User: The binder covers a mostly helical face of bacteriohemerythrin, with hydrophobic side chains beside a charged patch.

Target: MSLVQWSDELTVGVAAVDDDHRKLFSLVNYLYDSMVAGRERPVVDDFINSLLIYTREHFAREEAFFEETGYPDSFVHKKEHDDLIRQITDVRESFKSGATPQKTLEMIGFLNKWLIEHIRKSDKKYAPHLHAQGIS

Starting minibinder: QPPMTDEDEDFMIDLQNLQAMLYVYLIRGLAKDLLEFIKKKSIELKEEAEEKSKNEDVIEAIRDFVDYLEKYMN

Backbone model:
Amino acid sequence: MSLVQWSDELTVGVAAVDDDHRKLFSLVNYLYDSMVAGRERPVVDDFINSLLIYTREHFAREEAFFEETGYPDSFVHKKEHDDLIRQITDVRESFKSGATPQKTLEMIGFLNKWLIEHIRKSDKKYAPHLHAQGIS
Amino acid sequence: QPPMTDEDEDFMIDLQNLQAMLYVYLIRGLAKDLLEFIKKKSIELKEEAEEKSKNEDVIEAIRDFVDYLEKYMN
């Protein structure tokens, strides 16, 4: 069972982005389920690395849309992306001295909240612009 | 009853995350320090929600969770 569920309220209305978002939440849920199952530390670490890689790829797709369409708030949006990447990187560095289940659960909760807030507040803002440029 | 704002929903996400941590603690039997962390953060969340006069259903949900933790830990 997962306490982090995709909700149709999170739909942005751009197919590639919505697919990315569903995948991101499925990865967060898988990490949480790994904690419930008590999976070994190296397995959890490999999964965190995969989540970070996919997050960068997703951000690159959004930023490419912004460049193609001239999205006016692209700089502010990219700064939110860069700030998240920096925060996850700092958390991963702290894990080198010993990740605990608590620190891993804190990161899971942080990512869950960040994704929901970013989608609601930032990603939905660009959807009308992309739609006007023929991207849906 | 006024509708929930985005900030009200942020508090509910924080509560959900704390509930998820408690679930892992209970299922896996993790160290007591995690339970103390969950309680501390839940009390902080309650106090912030009350200070900011959030939606009453939000405040009640957080209060109920804090009350549960206090009974469970006693």
């Amino acid at each position: 069972m997962s306490l982090v569920q995709w909700s149709d309220e999170l739909t942005v209305g751009v197919a590639a982005v919505d697919d990315d978002h569903r995948k991101l939440f499925s990865l967060v849920n898988y990490l949480y389920d790994s904690m419930v199952a008590g999976r070994e530390r190296p397995v959890v670490d490999d999964f965190i690395n995969s989540l970070l890689i996919y997050t960068r790829e997703h951000f690159a797709r959004e930023e490419a849309f912004f460049e193609e369409t001239g999205y006016p708030d692209s700089f502010v949006h990219k700064k939110e992306h860069d700030d998240l990447i920096r925060q996850i990187t700092d958390v991963r560095e702290s894990f080198k001295s010993g990740a605990t289940p608590q620190k891993t659960l804190e990161m899971i909760g942080f990512l869950n909240k960040w994704l929901i807030e970013h989608i609601r507040k930032s990603d939905k803002k660009y959807a009308p612009h992309l739609h006007a440029q023929g991207i849906s | 009853q006024p509708p929930m704002t985005d900030e009200d929903e942020d508090f509910m996400i924080d509560l959900q995350n704390l509930q998820a941590m408690l679930y892992v603690y209970l299922i896996r039997g993790l160290a007591k320090d995690l339970l103390e962390f969950i309680k501390k953060k839940s009390i902080e969340l309650k106090e912030e929600a009350e200070e900011k006069s959030k939606n009453e259903d939000v405040i009640e949900a957080i209060r109920d969770f804090v009350d549960y933790l206090e009974k469970y830990m006693n």

How should I read the outcomes?

Reply: Every structure and binding effect here is computed, not measured. Each design is compared with the baseline, the best so far. Substitutions are always in the binder, and the residues they contact are the target's.

User: Take aspartate 10 to glutamate and arginine 28 to alanine. Asp10 forms salt bridges with target Arg120 and Lys121, while Arg28 lies against Val36 and Gly38.

Reply: That is a large predicted loss, with no reliable pose. Alanine may be too short to reach the target, but either substitution could be responsible.

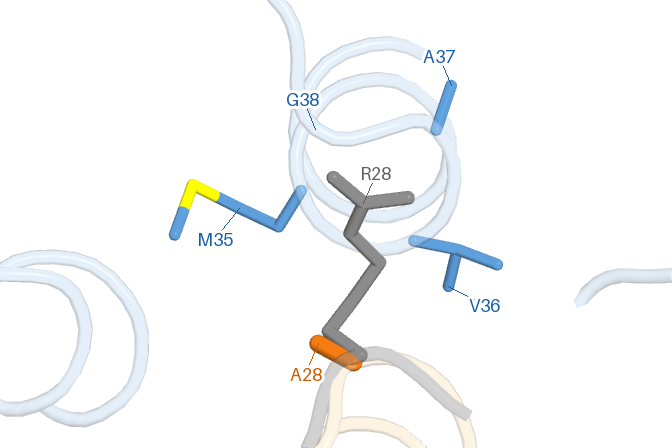
Arginine 28 to alanine, overlaid on the baseline pose near target Val36 and Gly38, with the old side chain gray, the new orange and target residues blue. Dashes in these pictures mark polar contacts in a single prediction; the text goes by what most predictions agree on, which may be fewer bonds.

User: What about aspartate 6 to arginine and leucine 34 to isoleucine? Asp6 grazes Arg120, and Leu34 rests on Gln102.

Reply: Computed binding goes down. Both contacts persist, but binder Asp10 loses its bridge to Lys121. Added positive charge near this basic patch may be unfavorable.

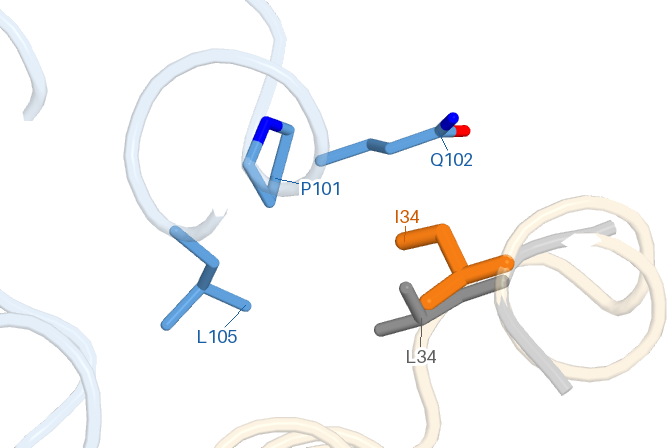
Leucine 34 to isoleucine beside target Pro101, Gln102 and Leu105.

User: And aspartate 14 to tyrosine with leucine 34 to phenylalanine? Asp14 pairs with Lys113, and Leu34 meets Gln102.

Reply: Predicted binding is weaker. Phe34 additionally reaches Leu105, but Tyr14 finds no lasting partner. Losing the salt bridge probably outweighs the extra packing.

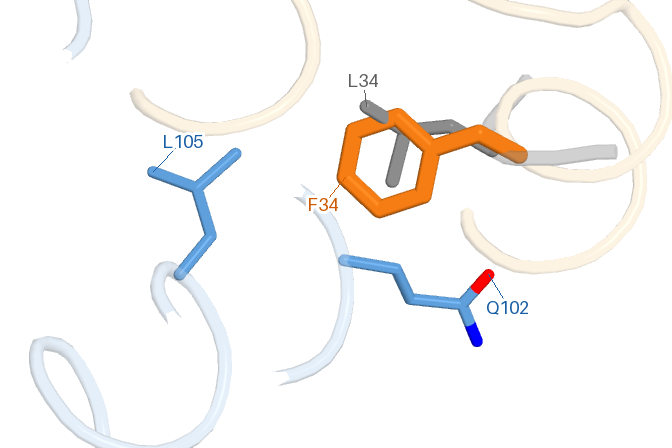
Leucine 34 to phenylalanine beside target Gln102 and Leu105.

User: Next is isoleucine 13 to methionine with aspartate 33 to threonine. Ile13 sits against Lys113 and Ile116, while Asp33 brushes Gln102.

Reply: The pair is predicted to be strongly deleterious, and the binder's placement becomes uncertain. Flexible methionine may fit less well than branched isoleucine, though its effect is not isolated.

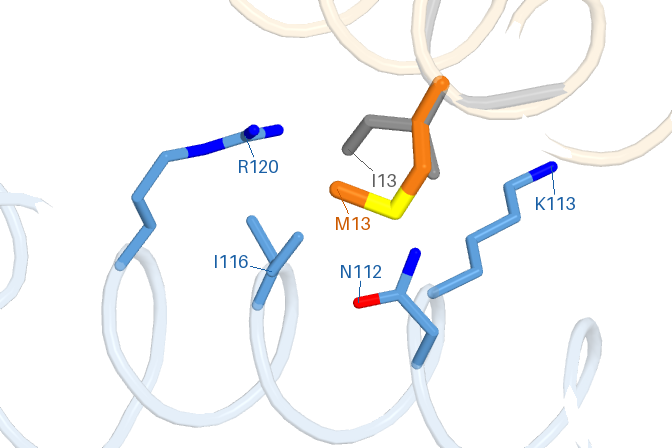
Isoleucine 13 to methionine, overlaid on the baseline pose near target Lys113 and Ile116.

User: How about leucine 34 to alanine and phenylalanine 37 to lysine? Both old residues touch Gln102, and Phe37 also meets Glu106.

Reply: This gives a predicted loss. Ala34 has no stable contact, Lys37 only skims Gln102, and binder Leu30 leaves Pro101. Lysine forms no bridge to Glu106, suggesting that hydrophobic bulk matters more here than charge.

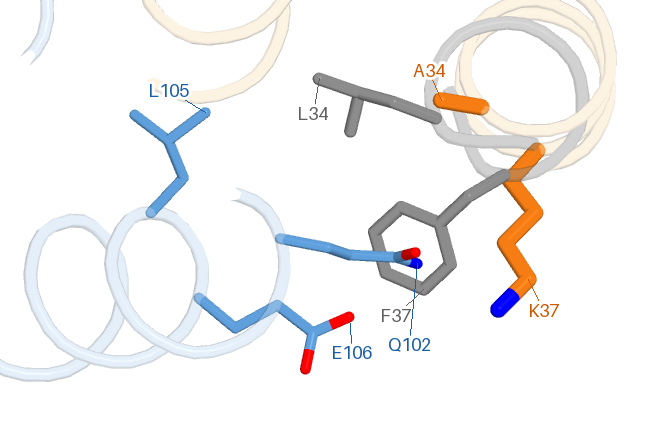
Leucine 34 to alanine and phenylalanine 37 to lysine near target Gln102, Leu105 and Glu106.

User: Consider isoleucine 13 to threonine and valine 24 to lysine. Ile13 contacts Lys113 and Ile116, and Val24 nestles against Tyr32 and Leu105.

Reply: Computed binding goes down sharply, leaving no dependable pose. Both substitutions put polar groups into hydrophobic contacts, and burying lysine's charge would likely be costly.

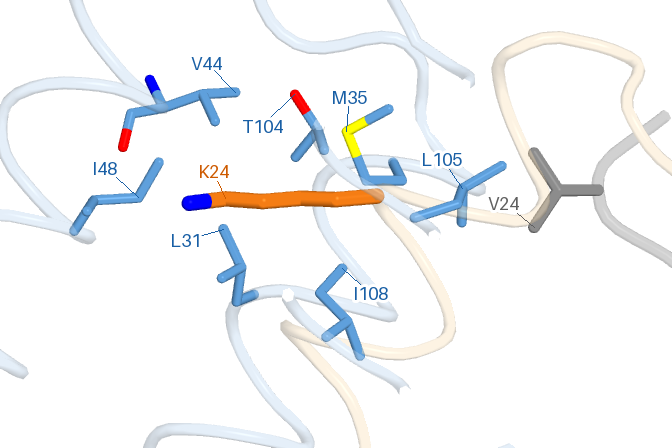
Valine 24 to lysine, overlaid on the baseline pose near target Met35, Leu105 and Ile108.

User: What of asparagine 17 to tryptophan and tyrosine 23 to arginine? Asn17 hydrogen-bonds to Asn112 and the Gly109 backbone, and Tyr23 leans on Val36.

Reply: It is a predicted gain, and both substitutions enter the baseline. Trp17 lies against Gly109 without those hydrogen bonds, while Arg23 lightly touches Met1, Tyr32 and Val36. These contacts do not explain the improvement.

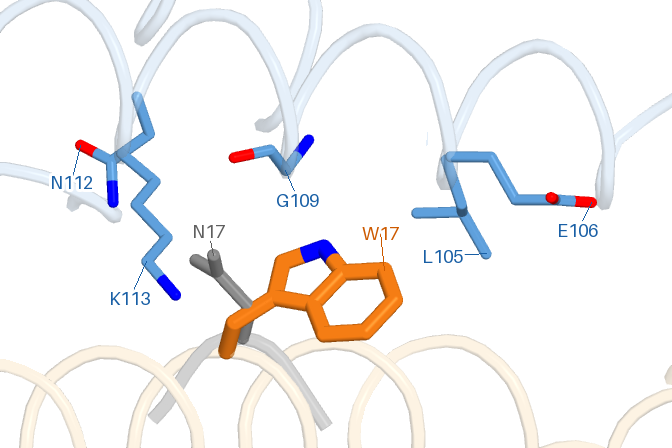
Asparagine 17 to tryptophan near target Gly109 and Asn112.

User: Now arginine 23 to tyrosine and isoleucine 27 to arginine? Arg23 has only those light contacts, and Ile27 rests on Val36.

Reply: The result is predicted to be neutral, so the baseline stays. Tyr23 and Arg27 both press on Val36. Arginine's hydrocarbon stem can plausibly stand in for isoleucine.

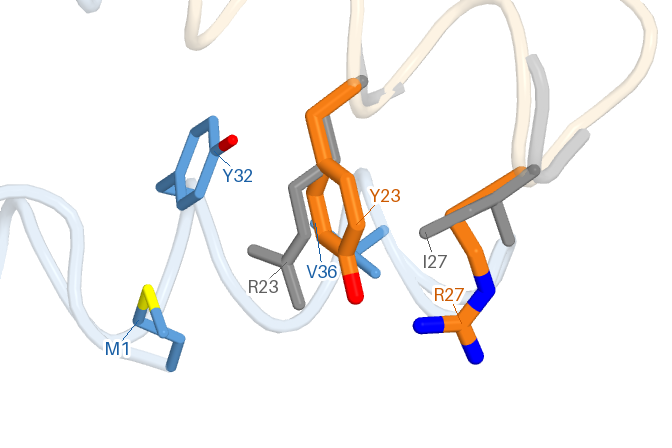
Arginine 23 to tyrosine and isoleucine 27 to arginine near target Met1, Tyr32 and Val36.

User: Take aspartate 10 to glutamate with arginine 28 to tyrosine. Asp10 bridges Arg120 and Lys121. In this baseline, Arg28 pairs with Glu40, touches Gly38 and hydrogen-bonds to the Met35 backbone.

Reply: Predicted binding is much weaker, and no pose is trustworthy. Tyrosine cannot form the Glu40 salt bridge, though Glu10 could also contribute.

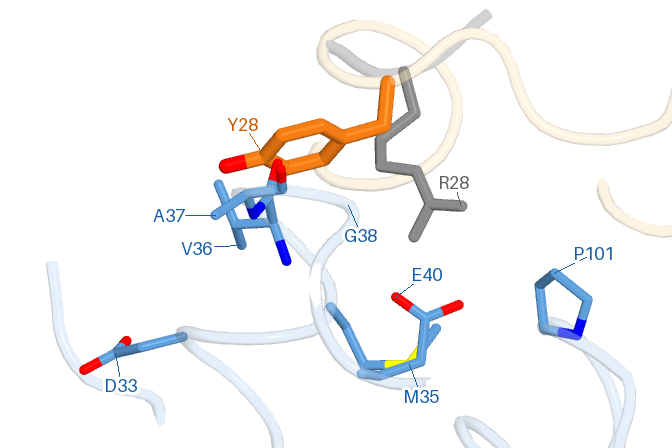
Arginine 28 to tyrosine, overlaid on the baseline pose near target Met35, Gly38 and Glu40.

User: What if aspartate 10 to glutamate comes with alanine 20 to leucine? Asp10 has the same bridges, and Ala20 touches Tyr32, also through a backbone hydrogen bond.

Reply: Computed binding is about unchanged, and neither is kept. Glu10 retains only the Lys121 bridge, while Leu20 keeps Tyr32 and adds Leu3. Glutamate appears tolerable, which points toward position 28 in the earlier Glu10 losses.

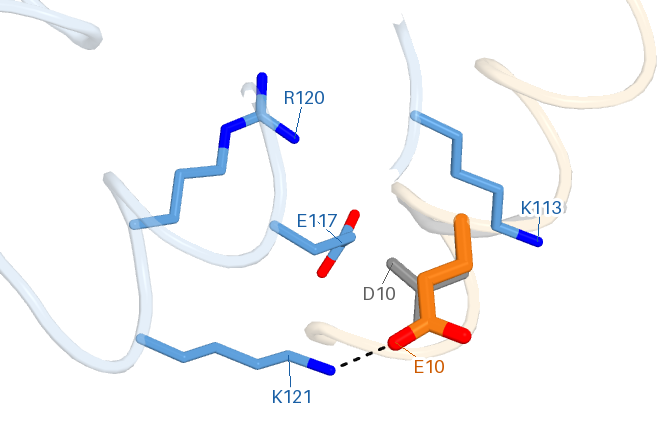
Aspartate 10 to glutamate near target Glu117, Arg120 and Lys121.

User: And tryptophan 17 to lysine with arginine 28 to tyrosine? Trp17 covers Gly109, and Arg28 engages Met35, Gly38 and Glu40.

Reply: The predicted loss is large, with no credible placement. This again suggests Arg28 matters, although Lys17 might also be repelled by target Lys113.

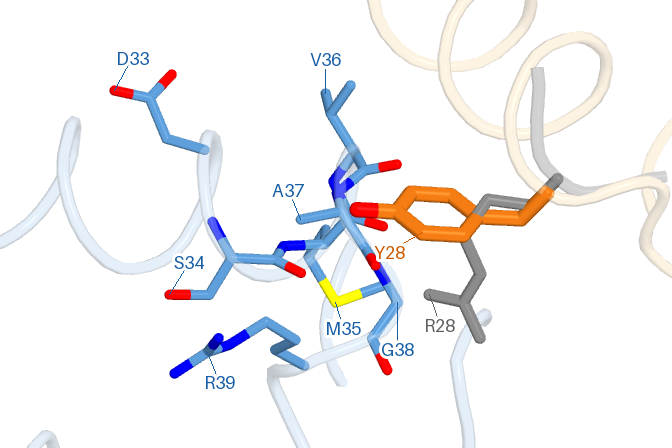
Arginine 28 to tyrosine, overlaid on the baseline pose near target Met35, Val36 and Gly38.

User: How about tryptophan 17 to asparagine and aspartate 33 to glutamate? Trp17 lies on Gly109, and Asp33 just reaches Gln102.

Reply: Predicted binding is stronger, making this the baseline. Asn17 regains its hydrogen bonds to Gly109 and Asn112, and binder Val24 adds Val36. Glu33 still only grazes Gln102. The restored bonds may help, but neither substitution is isolated.

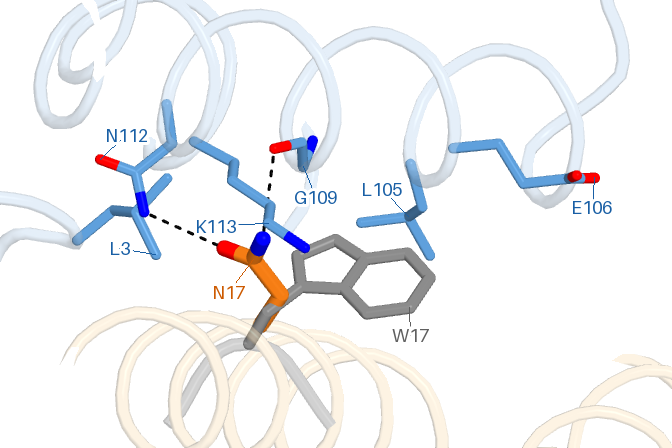
Tryptophan 17 to asparagine near target Gly109 and Asn112.

User: Next come leucine 34 to glutamate and phenylalanine 37 to leucine. Both old side chains cover Gln102, with Phe37 extending to Glu106.

Reply: Together they are predicted to be deleterious. Each replacement merely brushes Gln102, and Leu37 misses Glu106. A charged residue and a smaller one probably cover this surface less well.

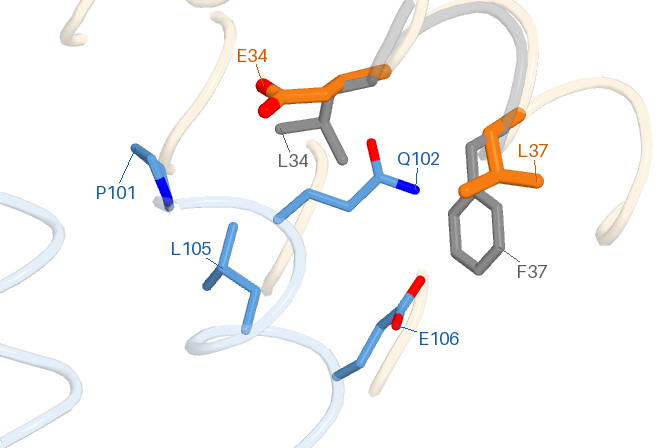
Leucine 34 to glutamate and phenylalanine 37 to leucine near target Gln102 and Glu106.

User: What about isoleucine 27 to valine and leucine 45 to isoleucine? Ile27 meets Val36, while Leu45 has no regular target contact.

Reply: There is no clear predicted change, so the baseline holds. Val27 touches Val36 only faintly, and Ile45 stays off the interface. Close packing at position 27 seems dispensable.

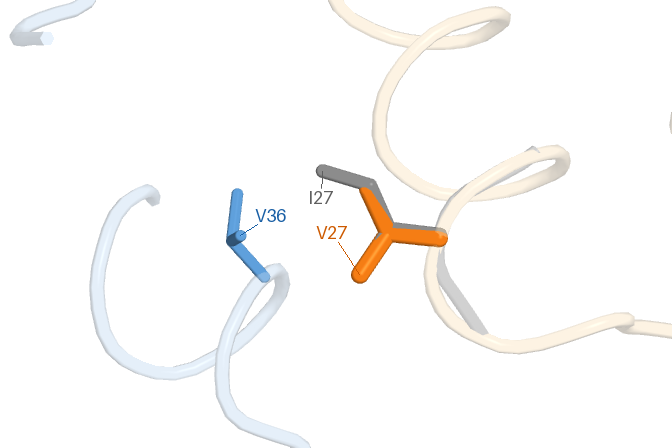
Isoleucine 27 to valine beside target Val36.

User: Consider asparagine 17 to histidine and arginine 23 to glutamate. Asn17 bonds to Gly109 and Asn112, and Arg23 skims Met1, Tyr32 and Val36.

Reply: Computed binding goes down. His17 bonds to the Leu105 backbone instead. Glu23 hydrogen-bonds to Tyr32, but binder Ala20 loses its own bond there. The new bonds may be poorer replacements for the old.

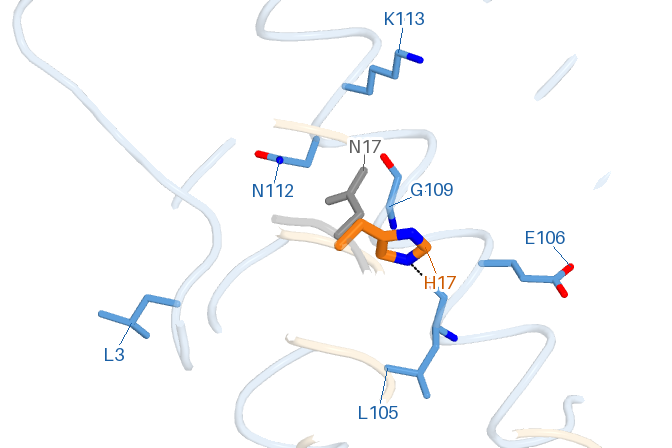
Asparagine 17 to histidine near target Leu105, Gly109 and Asn112.

User: And glutamine 16 to methionine with leucine 34 to methionine? Gln16 hydrogen-bonds to the Leu3 backbone, and Leu34 contacts Gln102.

Reply: This is predicted to be neutral and is not carried forward. Met16 gives up the bond for light contacts, while Met34 spans Gln102 and Leu105. Either both are tolerated or their effects cancel.

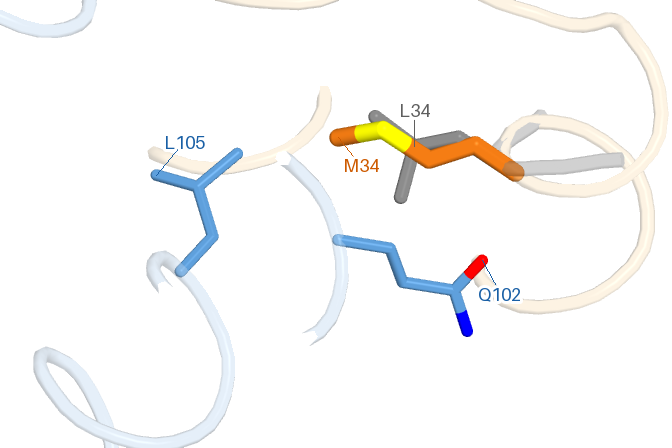
Leucine 34 to methionine beside target Gln102 and Leu105.

User: What of isoleucine 13 to phenylalanine and leucine 30 to histidine? Ile13 touches Lys113 and Ile116, and Leu30, in the binder's loop, rests on Pro101.

Reply: Predicted binding is far weaker. Phe13 keeps Ile116 but loses Lys113, while His30 stays on Pro101. The methionine and threonine designs also suggest that position 13 favors isoleucine's shape, though each has another substitution.

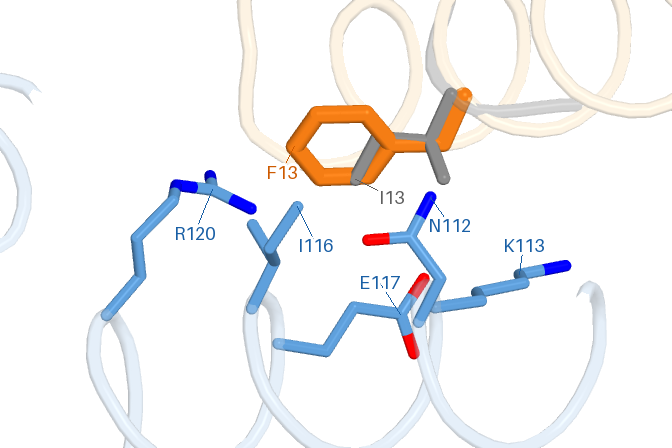
Isoleucine 13 to phenylalanine near target Lys113 and Ile116.

User: Take alanine 20 to proline and phenylalanine 37 to valine. Ala20 packs against and bonds to Tyr32, while Phe37 covers Gln102 and Glu106.

Reply: The pair brings a large predicted loss and an unresolved pose. Proline likely distorts the first helix, and valine lacks the ring's reach.

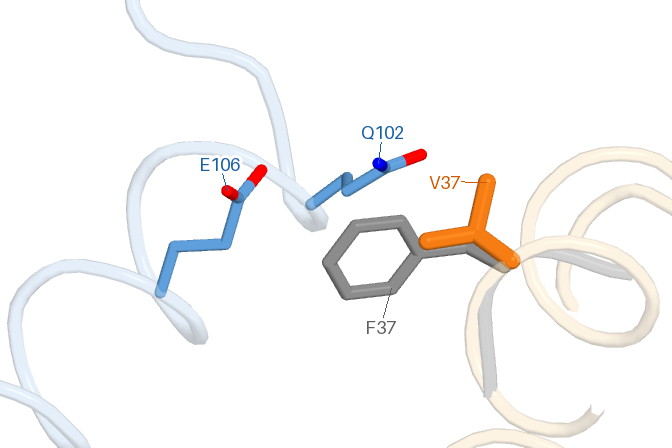
Phenylalanine 37 to valine, overlaid on the baseline pose near target Gln102 and Glu106.

User: Which design is best overall?

Reply: The one carrying tyrosine 23 to arginine and aspartate 33 to glutamate. Its predicted binding is much stronger than the start's, with a confidently modelled interface. Neither residue makes close target contacts, so the reason remains unclear.

Final sequence: QPPMTDEDEDFMIDLQNLQAMLRVYLIRGLAKELLEFIKKKSIELKEEAEEKSKNEDVIEAIRDFVDYLEKYMN

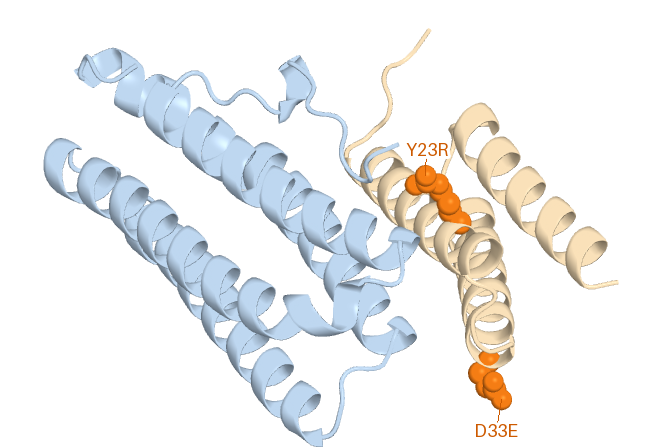
The final complex, with the target pale blue, the binder pale orange and side chains differing from the start as orange spheres.

User: So what does this target want from a binder?

Reply: The predictions favor acidic residues at binder positions 9, 10 and 14, facing target Arg120, Lys121 and Lys113. They favor Ile13 against Ile116, Asn17 bonding to Gly109 and Asn112, a compact hydrophobic residue at 24 against Tyr32 and Leu105, and Arg28 reaching Met35 and Glu40. On the second helix, leucine or methionine at 34 and phenylalanine at 37 cover Gln102.

Positions 16, 20 and 27 appear more permissive. Since substitutions come in pairs, individual roles are inferences, but the predictions argue against replacing Ile13 or Arg28, putting charges at 24 or 34, shrinking Phe37, or placing proline in the first helix.